Student: The target is a RelE protein from an unclassified Candidatus Peregrinibacteria organism, possibly just one domain of it: MYKIIILKHAQKEASTLPQKDQKRISVAITSLATDPFRGKQMHGDYKGVWTIRVWPYRIMYRIEKEMVTVIVLRVGHRKDVYR

The starting design is a 94-residue minibinder: GKSPAREEFEAVNDAVVEEVAKRYPKELVKVVREASKIAKKDPKKYKKLAPKIKEKTIKILLKKGLIKSPKDVVIVIKVGPDGSGYFMIRLPKQ

Folding the sequences together gives this model.
């Protein structure tokens, strides 16, 4: 099982969402502990970054395999996190 | 502004310090807090000191009985081009 570290700005981004969406985001992040590779791997400027969708939002994260750790980088609407 | 990589390294560094403070002996917390300050204020110094910080961390873990040998801990040090970075500590489970 992977440990989850959520960066402070990702926590803040998530906290701005409606409470029902915060719960959906929390469930999705928790699912990464058991299978962080279920997401889509990004390329180009975001090489090494992964994403999962919780429509209309996205969660961006890294996988530190040696540490058995997921680092959640961003949470928010696609345009807000993708740029 | 700061590069995305530097912002990420600083943010991960802050998160690691918080995790160490929750779970590790105060002597190790002091080492990690000082390392975090150096990484933010003087990244070139951090780059040079990172191997020594790793050695000191292992010595503290051995002294406190948290590991039996250096190979029982995984320490990952990430250092960017400007010397900024973070390091993460994972003990064996149980």
């Amino acid at each position: 099982m992977y440990k989850i570290i959520i960066l402070k700005h990702a926590q803040k981004e998530a906290s701005t969402l409606p409470q029902k969406d915060q719960k959906r985001i929390s469930v999705a992040i928790t699912s990464l502990a058991t299978d962080p590779f279920r997401g889509k791997q990004m390329h180009g400027d975001y090489k090494g970054v992964w994403t999962i969708r919780v429509w209309p939002y996205r969660i961006m994260y890294r996988i530190e395999k040696e540490m058995v750790t997921v680092i959640v980088l961003r949470v928010g609407h696609r345009k807000d996190v993708y740029r | 502004g700061k590069s995305p990589a530097r912002e990420e390294f600083e943010a991960v560094n802050d998160a690691v310090v918080e995790e160490v403070a929750k779970r590790y002996p105060k002597e190790l917390v002091k080492v990690v807090r000082e390392a975090s300050k150096i990484a933010k204020k003087d990244p070139k110094k951090y780059k040079k000191l990172a191997p020594k910080i790793k050695e000191k961390t292992i010595k503290i873990l051995l002294k406190k009985g948290l590991i039996k040998s250096p190979k029982d801990v995984v320490i990952v040090i990430k250092v960017g081009p400007d010397g900024s970075g973070y390091f993460m500590i994972r003990l064996p489970k149980q």

Where do they meet?

Tutor: Mostly on the target's strands. The binder's first helix lies against target K3, L7, R62, I71 and L73, while its two strands meet target E64 and the stretch from E66 to T69. All structures and outcomes here are model predictions, so experiments might show different effects on binding.

Student: Each candidate is compared with the best design so far, the incumbent. What happens with V12L and L62I?

Tutor: The pair is predicted to weaken binding. Binder V12, in the first helix, rests on target L7 and I71, while binder L62, in the third, has no lasting contact. Leucine may fit that hydrophobic patch poorly, but the candidate has no reliable pose to check.

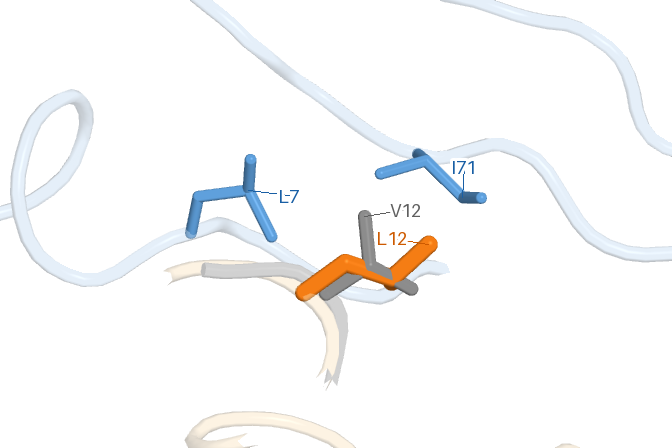
V12L beside target L7 and I71, with the old side chain gray, the new one orange and target residues blue. These views use one predicted model apiece and draw its polar contacts as dashes; the description keeps to bonds found in a majority of the models.

Student: And E55R with R90Y?

Tutor: The predicted effect is negative, and the pose uncertain. Binder E55, in the third helix, is off the interface. Binder R90, on the second strand, hydrogen-bonds to the backbone of target E66 and lies against M67 and V68. Tyrosine may be unable to reproduce that bond.

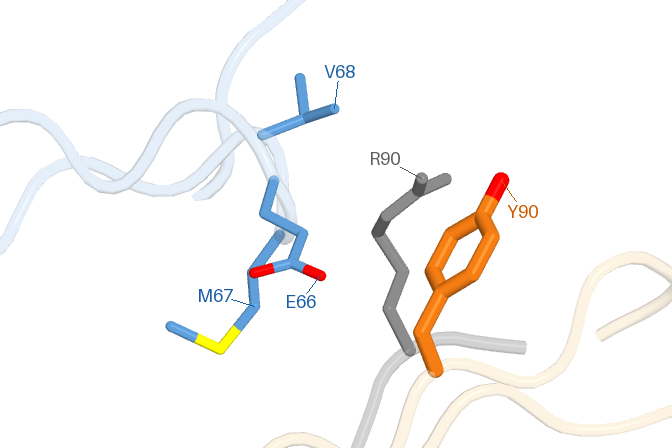
R90Y with target E66, M67 and V68.

Student: What about E18K, V76I and Y86H?

Tutor: They underperform in silico, without a dependable pose. Binder E18 grazes target K8, so lysine could bring repulsion. On the strands, binder V76 sits against target E66 and M67, and binder Y86 hydrogen-bonds to target E64, which a shorter histidine might miss. Any of the three could be responsible.

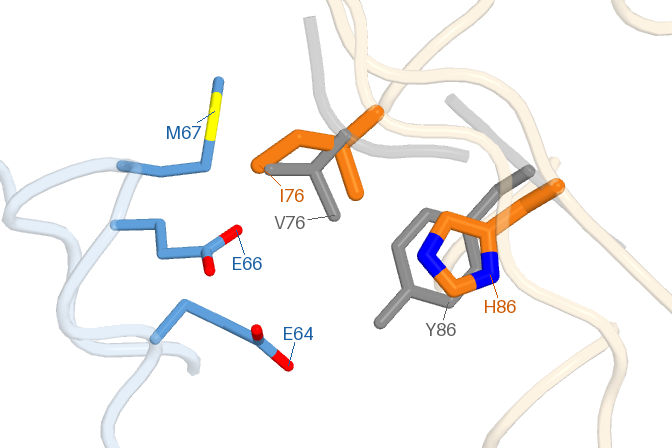
V76I and Y86H with target E64, E66 and M67.

Student: How do V12I and K78R fare?

Tutor: They are predicted to strengthen binding and give a new incumbent. Binder I12 keeps target L7 and I71 and adds L73. On the first strand, binder K78 forms a salt bridge with target E64, whereas arginine, with its broader charged tip, reaches both E64 and E66. Either gain may outweigh binder E8's lost packing against target R62.

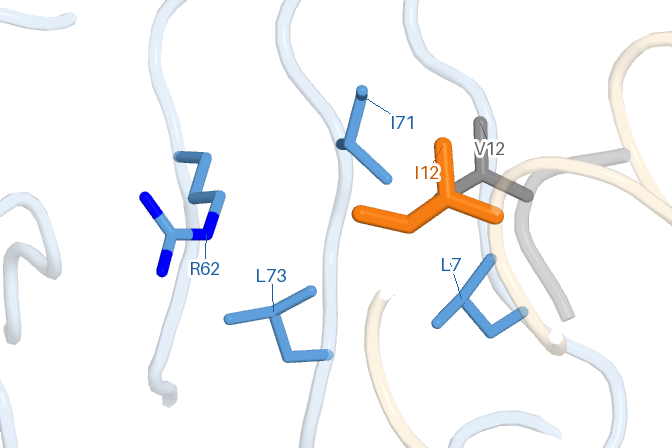
V12I with target L7, R62, I71 and L73.

Student: And S36A, D42S and I89F?

Tutor: The calculation favors them, and they carry forward. Binder positions 36, in the second helix, and 42, in a loop, stay off the target, while 89, on the second strand, still only brushes target M67. Binder E8 regains its packing against target R62, but binder I12 loses target L73 and binder M88 loses target E64. These contacts don't explain the gain.

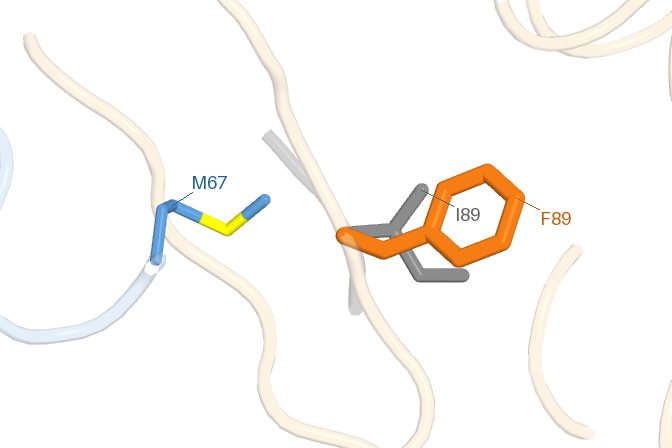
I89F beside target M67.

Student: What do L28V, T57L and F87M do?

Tutor: Their predicted effect is positive, so they join the incumbent. These binder positions, in the second helix, third helix and second strand, have no stable target contact before or after, and binder E8 again loses its packing against target R62. A better-settled binder fold is possible, but that is a guess.

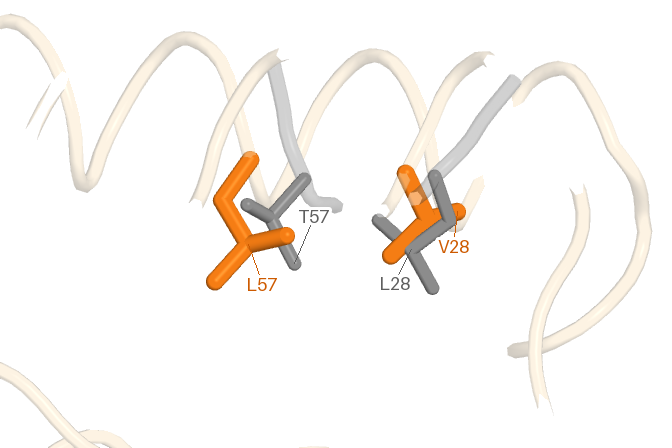
L28V and T57L, with no target residue near enough to draw.

Student: What about A5R with M88E?

Tutor: That candidate is strongly disfavored by the calculation and has no trustworthy pose. Binder A5, early in the first helix, makes no regular contact, but binder M88 lies across target M67, T69 and I71. Putting a charge on that largely nonpolar surface is the likelier problem.

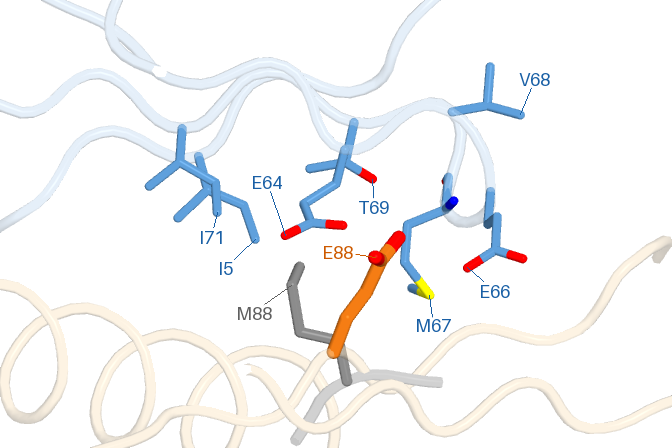
M88E, laid onto the incumbent's pose, with target I5, E64, E66, M67, V68, T69 and I71.

Student: And I12L, M88S and R90F?

Tutor: They are predicted to weaken binding greatly, and the placement is unresolved. Three interface residues of the binder change at once: leucine branches differently from I12, serine is too short to cover what M88 covers, and phenylalanine lacks R90's side-chain hydrogen-bond donors. Their shares can't be separated.

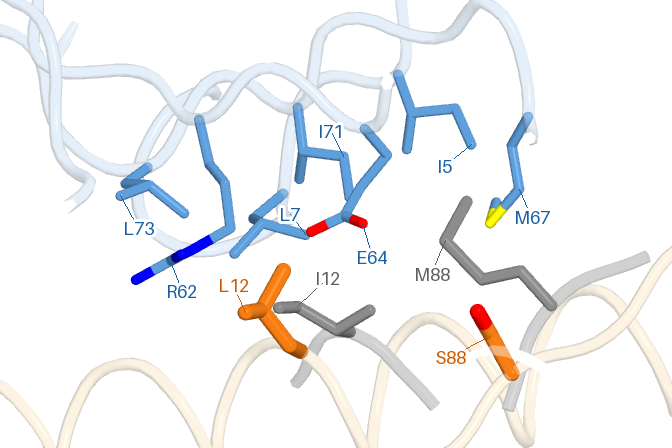
I12L and M88S with target I5, L7, R62, E64, M67, I71 and L73.

Student: How about E8D, E19W and M88Y?

Tutor: The predicted effect is strongly negative. In the first helix, binder D8 trades the salt bridge with target R62 for bridges with R74 and R83. Binder W19 only skims target K3, giving up E19's salt bridge there and its contact with target I5. Binder Y88 meets target I5 and M67 but leaves T69 and I71, and binder R90 loses its backbone bond. New contacts, including binder P4 on target Y46, apparently don't compensate.

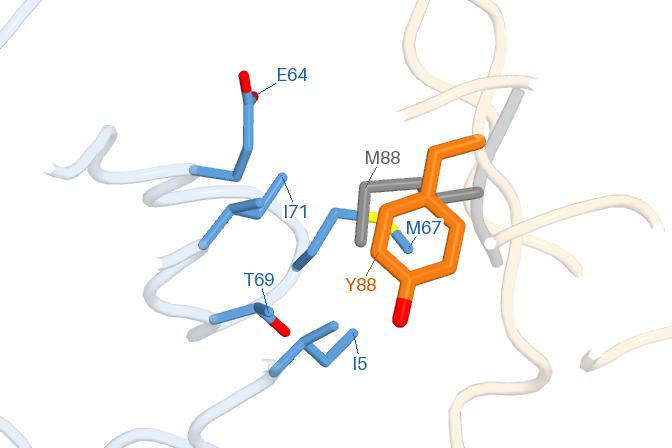
M88Y with target I5, E64, M67, T69 and I71.

Student: What follows from A11L and R78Y?

Tutor: They underperform badly in silico. Binder position 11, in the first helix, only grazes target L7 either way. Binder Y78 leans on target R62, and the salt bridges with E64 and E66 are gone. The pose shifts, costing binder E8 and E18 their salt bridges too. Perhaps the positive charge at 78 helps hold the binder in place.

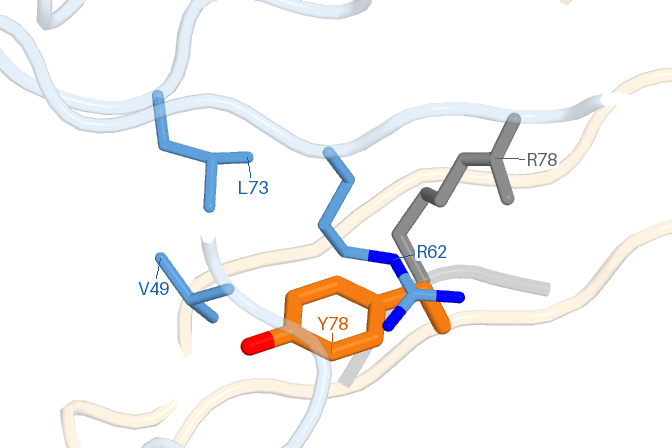
R78Y, with the old binder laid onto the new pose, beside target V49, R62 and L73.

Student: And E8D, V74S and F89M?

Tutor: Predicted binding is about unchanged, so the incumbent stays. Binder D8 keeps target L73 and swaps R62 for R74. On the first strand, binder S74 only brushes target E66, where valine rests against it, and binder M89 remains marginal. Binder R78 and R90 lose their bonds to target E66, perhaps offset by binder E7 pairing with target R74 and binder I12 regaining target L73.

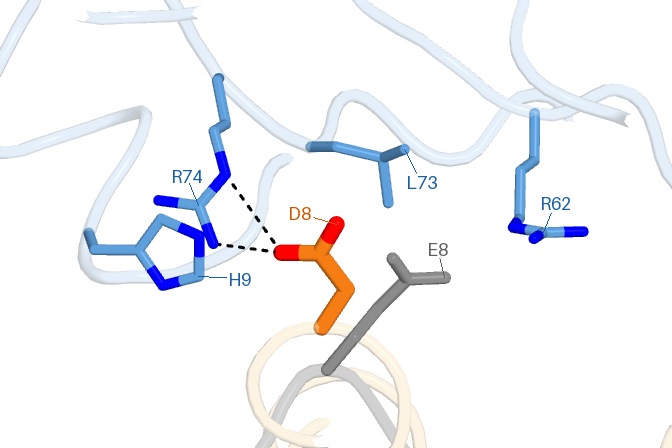
E8D with target H9, R62, L73 and R74.

Student: What about V74P, R78Q and F89Y?

Tutor: The calculation disfavors them heavily and finds no convincing pose. Glutamine at binder 78 cannot form salt bridges with target E64 and E66, and proline at binder 74 could disrupt its strand. Tyrosine replaces a residue that scarcely meets target M67. The first two look more suspect, though neither is isolated.

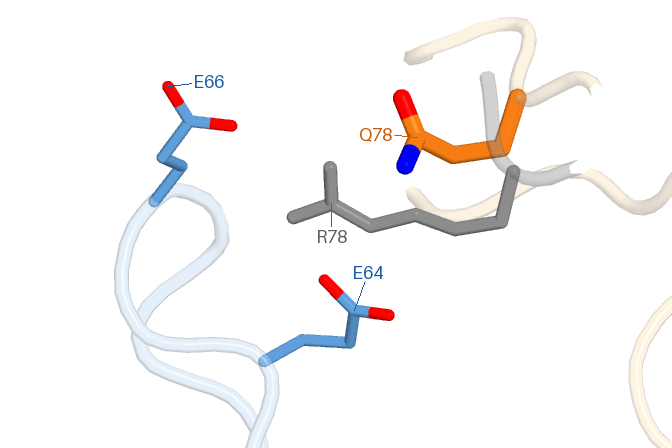
R78Q, laid onto the incumbent's pose, with target E64 and E66.

Student: And I60V with I75V?

Tutor: The predicted effect is roughly neutral, and neither is kept. Each trims a methyl group, in the binder's third helix and first strand respectively, with no persistent target contact before or after.

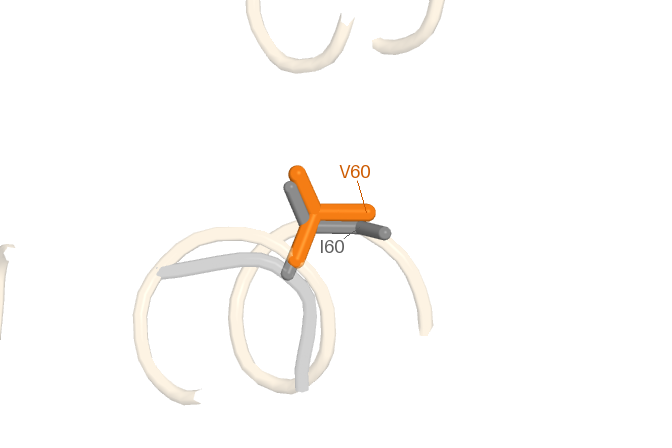
I60V, with no target residue near enough to draw.

Student: How do A15M and F89E turn out?

Tutor: They are predicted to weaken binding sharply. In the first helix, binder M15 settles against target I5 and L7, which alanine only grazes, while binder E89 still just brushes target M67. The contacts don't explain the loss. Methionine might crowd the interface, or glutamate might unsettle the binder's strand.

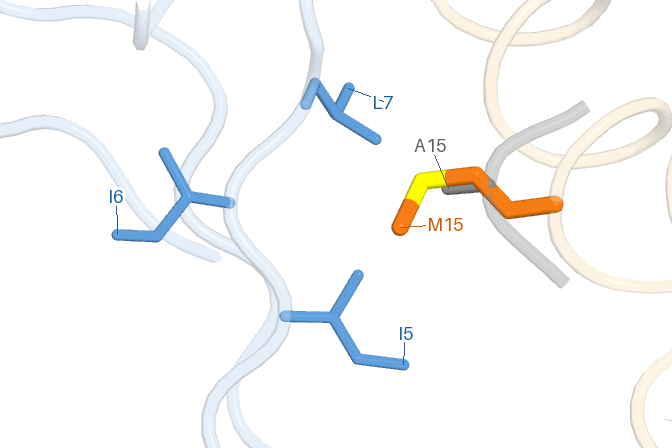
A15M with target I5, I6 and L7.

Student: What about A11I and Y86W?

Tutor: This pair underperforms by a wide margin in silico, with no reliable pose. Tryptophan removes the hydroxyl that binder Y86 offers target E64, and isoleucine adds bulk near target L7. Either could be costly.

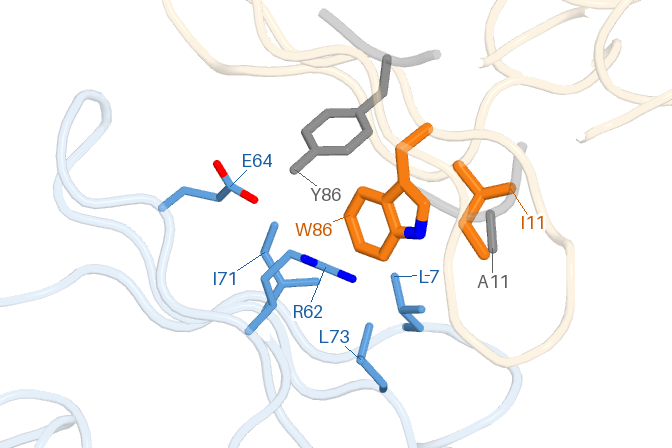
Y86W and A11I with target L7, R62, E64, I71 and L73.

Student: And E8V, V76W and M88L?

Tutor: Their predicted effect is markedly negative. Binder V8 keeps target L73 but loses the R62 salt bridge. Binder W76 keeps its contacts and adds a hydrogen bond to target E64. Binder L88 touches target E64 and M67 but, like tyrosine there, leaves T69 and I71, which may matter. Binder E19 and R78 also lose salt bridges to target K3 and E66, respectively.

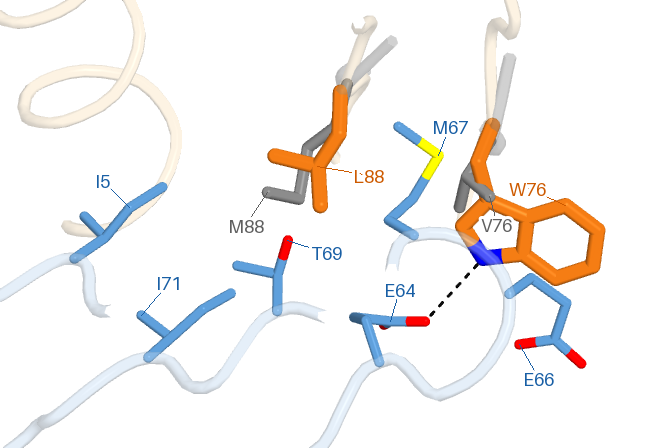
M88L and V76W with target I5, E64, E66, M67, T69 and I71.

Student: What happens with E8W, F9A and K93G?

Tutor: They are favored by the calculation and become the incumbent. Binder W8 gives up the salt bridge with target R62 but spreads its large ring over target Y46, V49, M60, L73 and R74. Binder A11 now rests on target L7, and binder Y86 adds a hydrogen bond to target R62. Binder positions 9, next door, and 93, in a loop, stay off the target. Tryptophan plausibly drives the gain, though it is never tested alone.

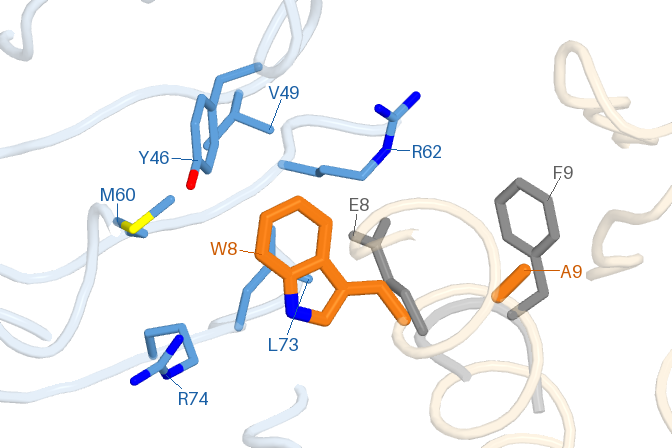
E8W and F9A with target Y46, V49, M60, R62, L73 and R74.

Student: Which design is best overall?

Tutor: That one, which carries V12I, K78R, S36A, D42S, I89F, L28V, T57L, F87M, E8W, F9A and K93G. It far outperforms the start in silico, and its interface is confidently modelled. Its sequence is: GKSPAREWAEAINDAVVEEVAKRYPKEVVKVVREAAKIAKKSPKKYKKLAPKIKEKLIKILLKKGLIKSPKDVVIVIRVGPDGSGYMMFRLPGQ

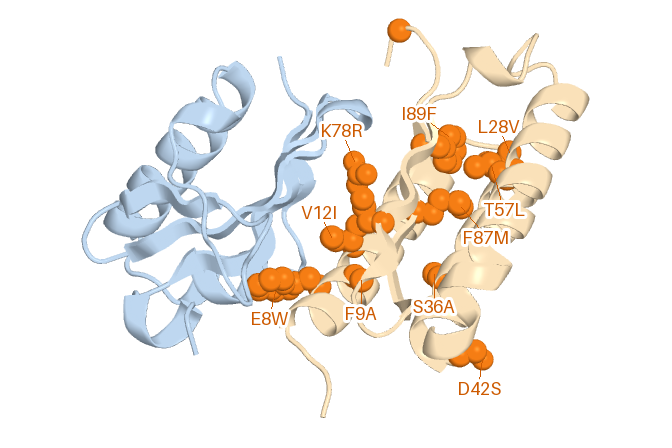
The final complex, with the target pale blue, the binder pale orange and side chains that differ from the start as orange spheres.

Student: So what does this target want from a binder?

Tutor: Since the changes come in groups, each preference is an inference. On the binder's first helix, the predictions favor a large aromatic at 8 for the patch around target Y46, V49, M60 and L73, isoleucine at 12 against target L7 and I71, and glutamate at 18 opposite target K8.

On the binder's strands, they favor arginine at 78 for target E64 and E66, tyrosine at 86 to hydrogen-bond with target R62 and E64, and a flexible methionine at 88 across target M67, T69 and I71. Valine at 76 and arginine at 90 hold target E66 and M67, the arginine through a bond to the E66 backbone.

The calculation disfavors every candidate that removes the charge at binder 78, replaces binder Y86 or M88, puts leucine at 12 or an aromatic at 90, or enlarges the alanines at 11 or 15.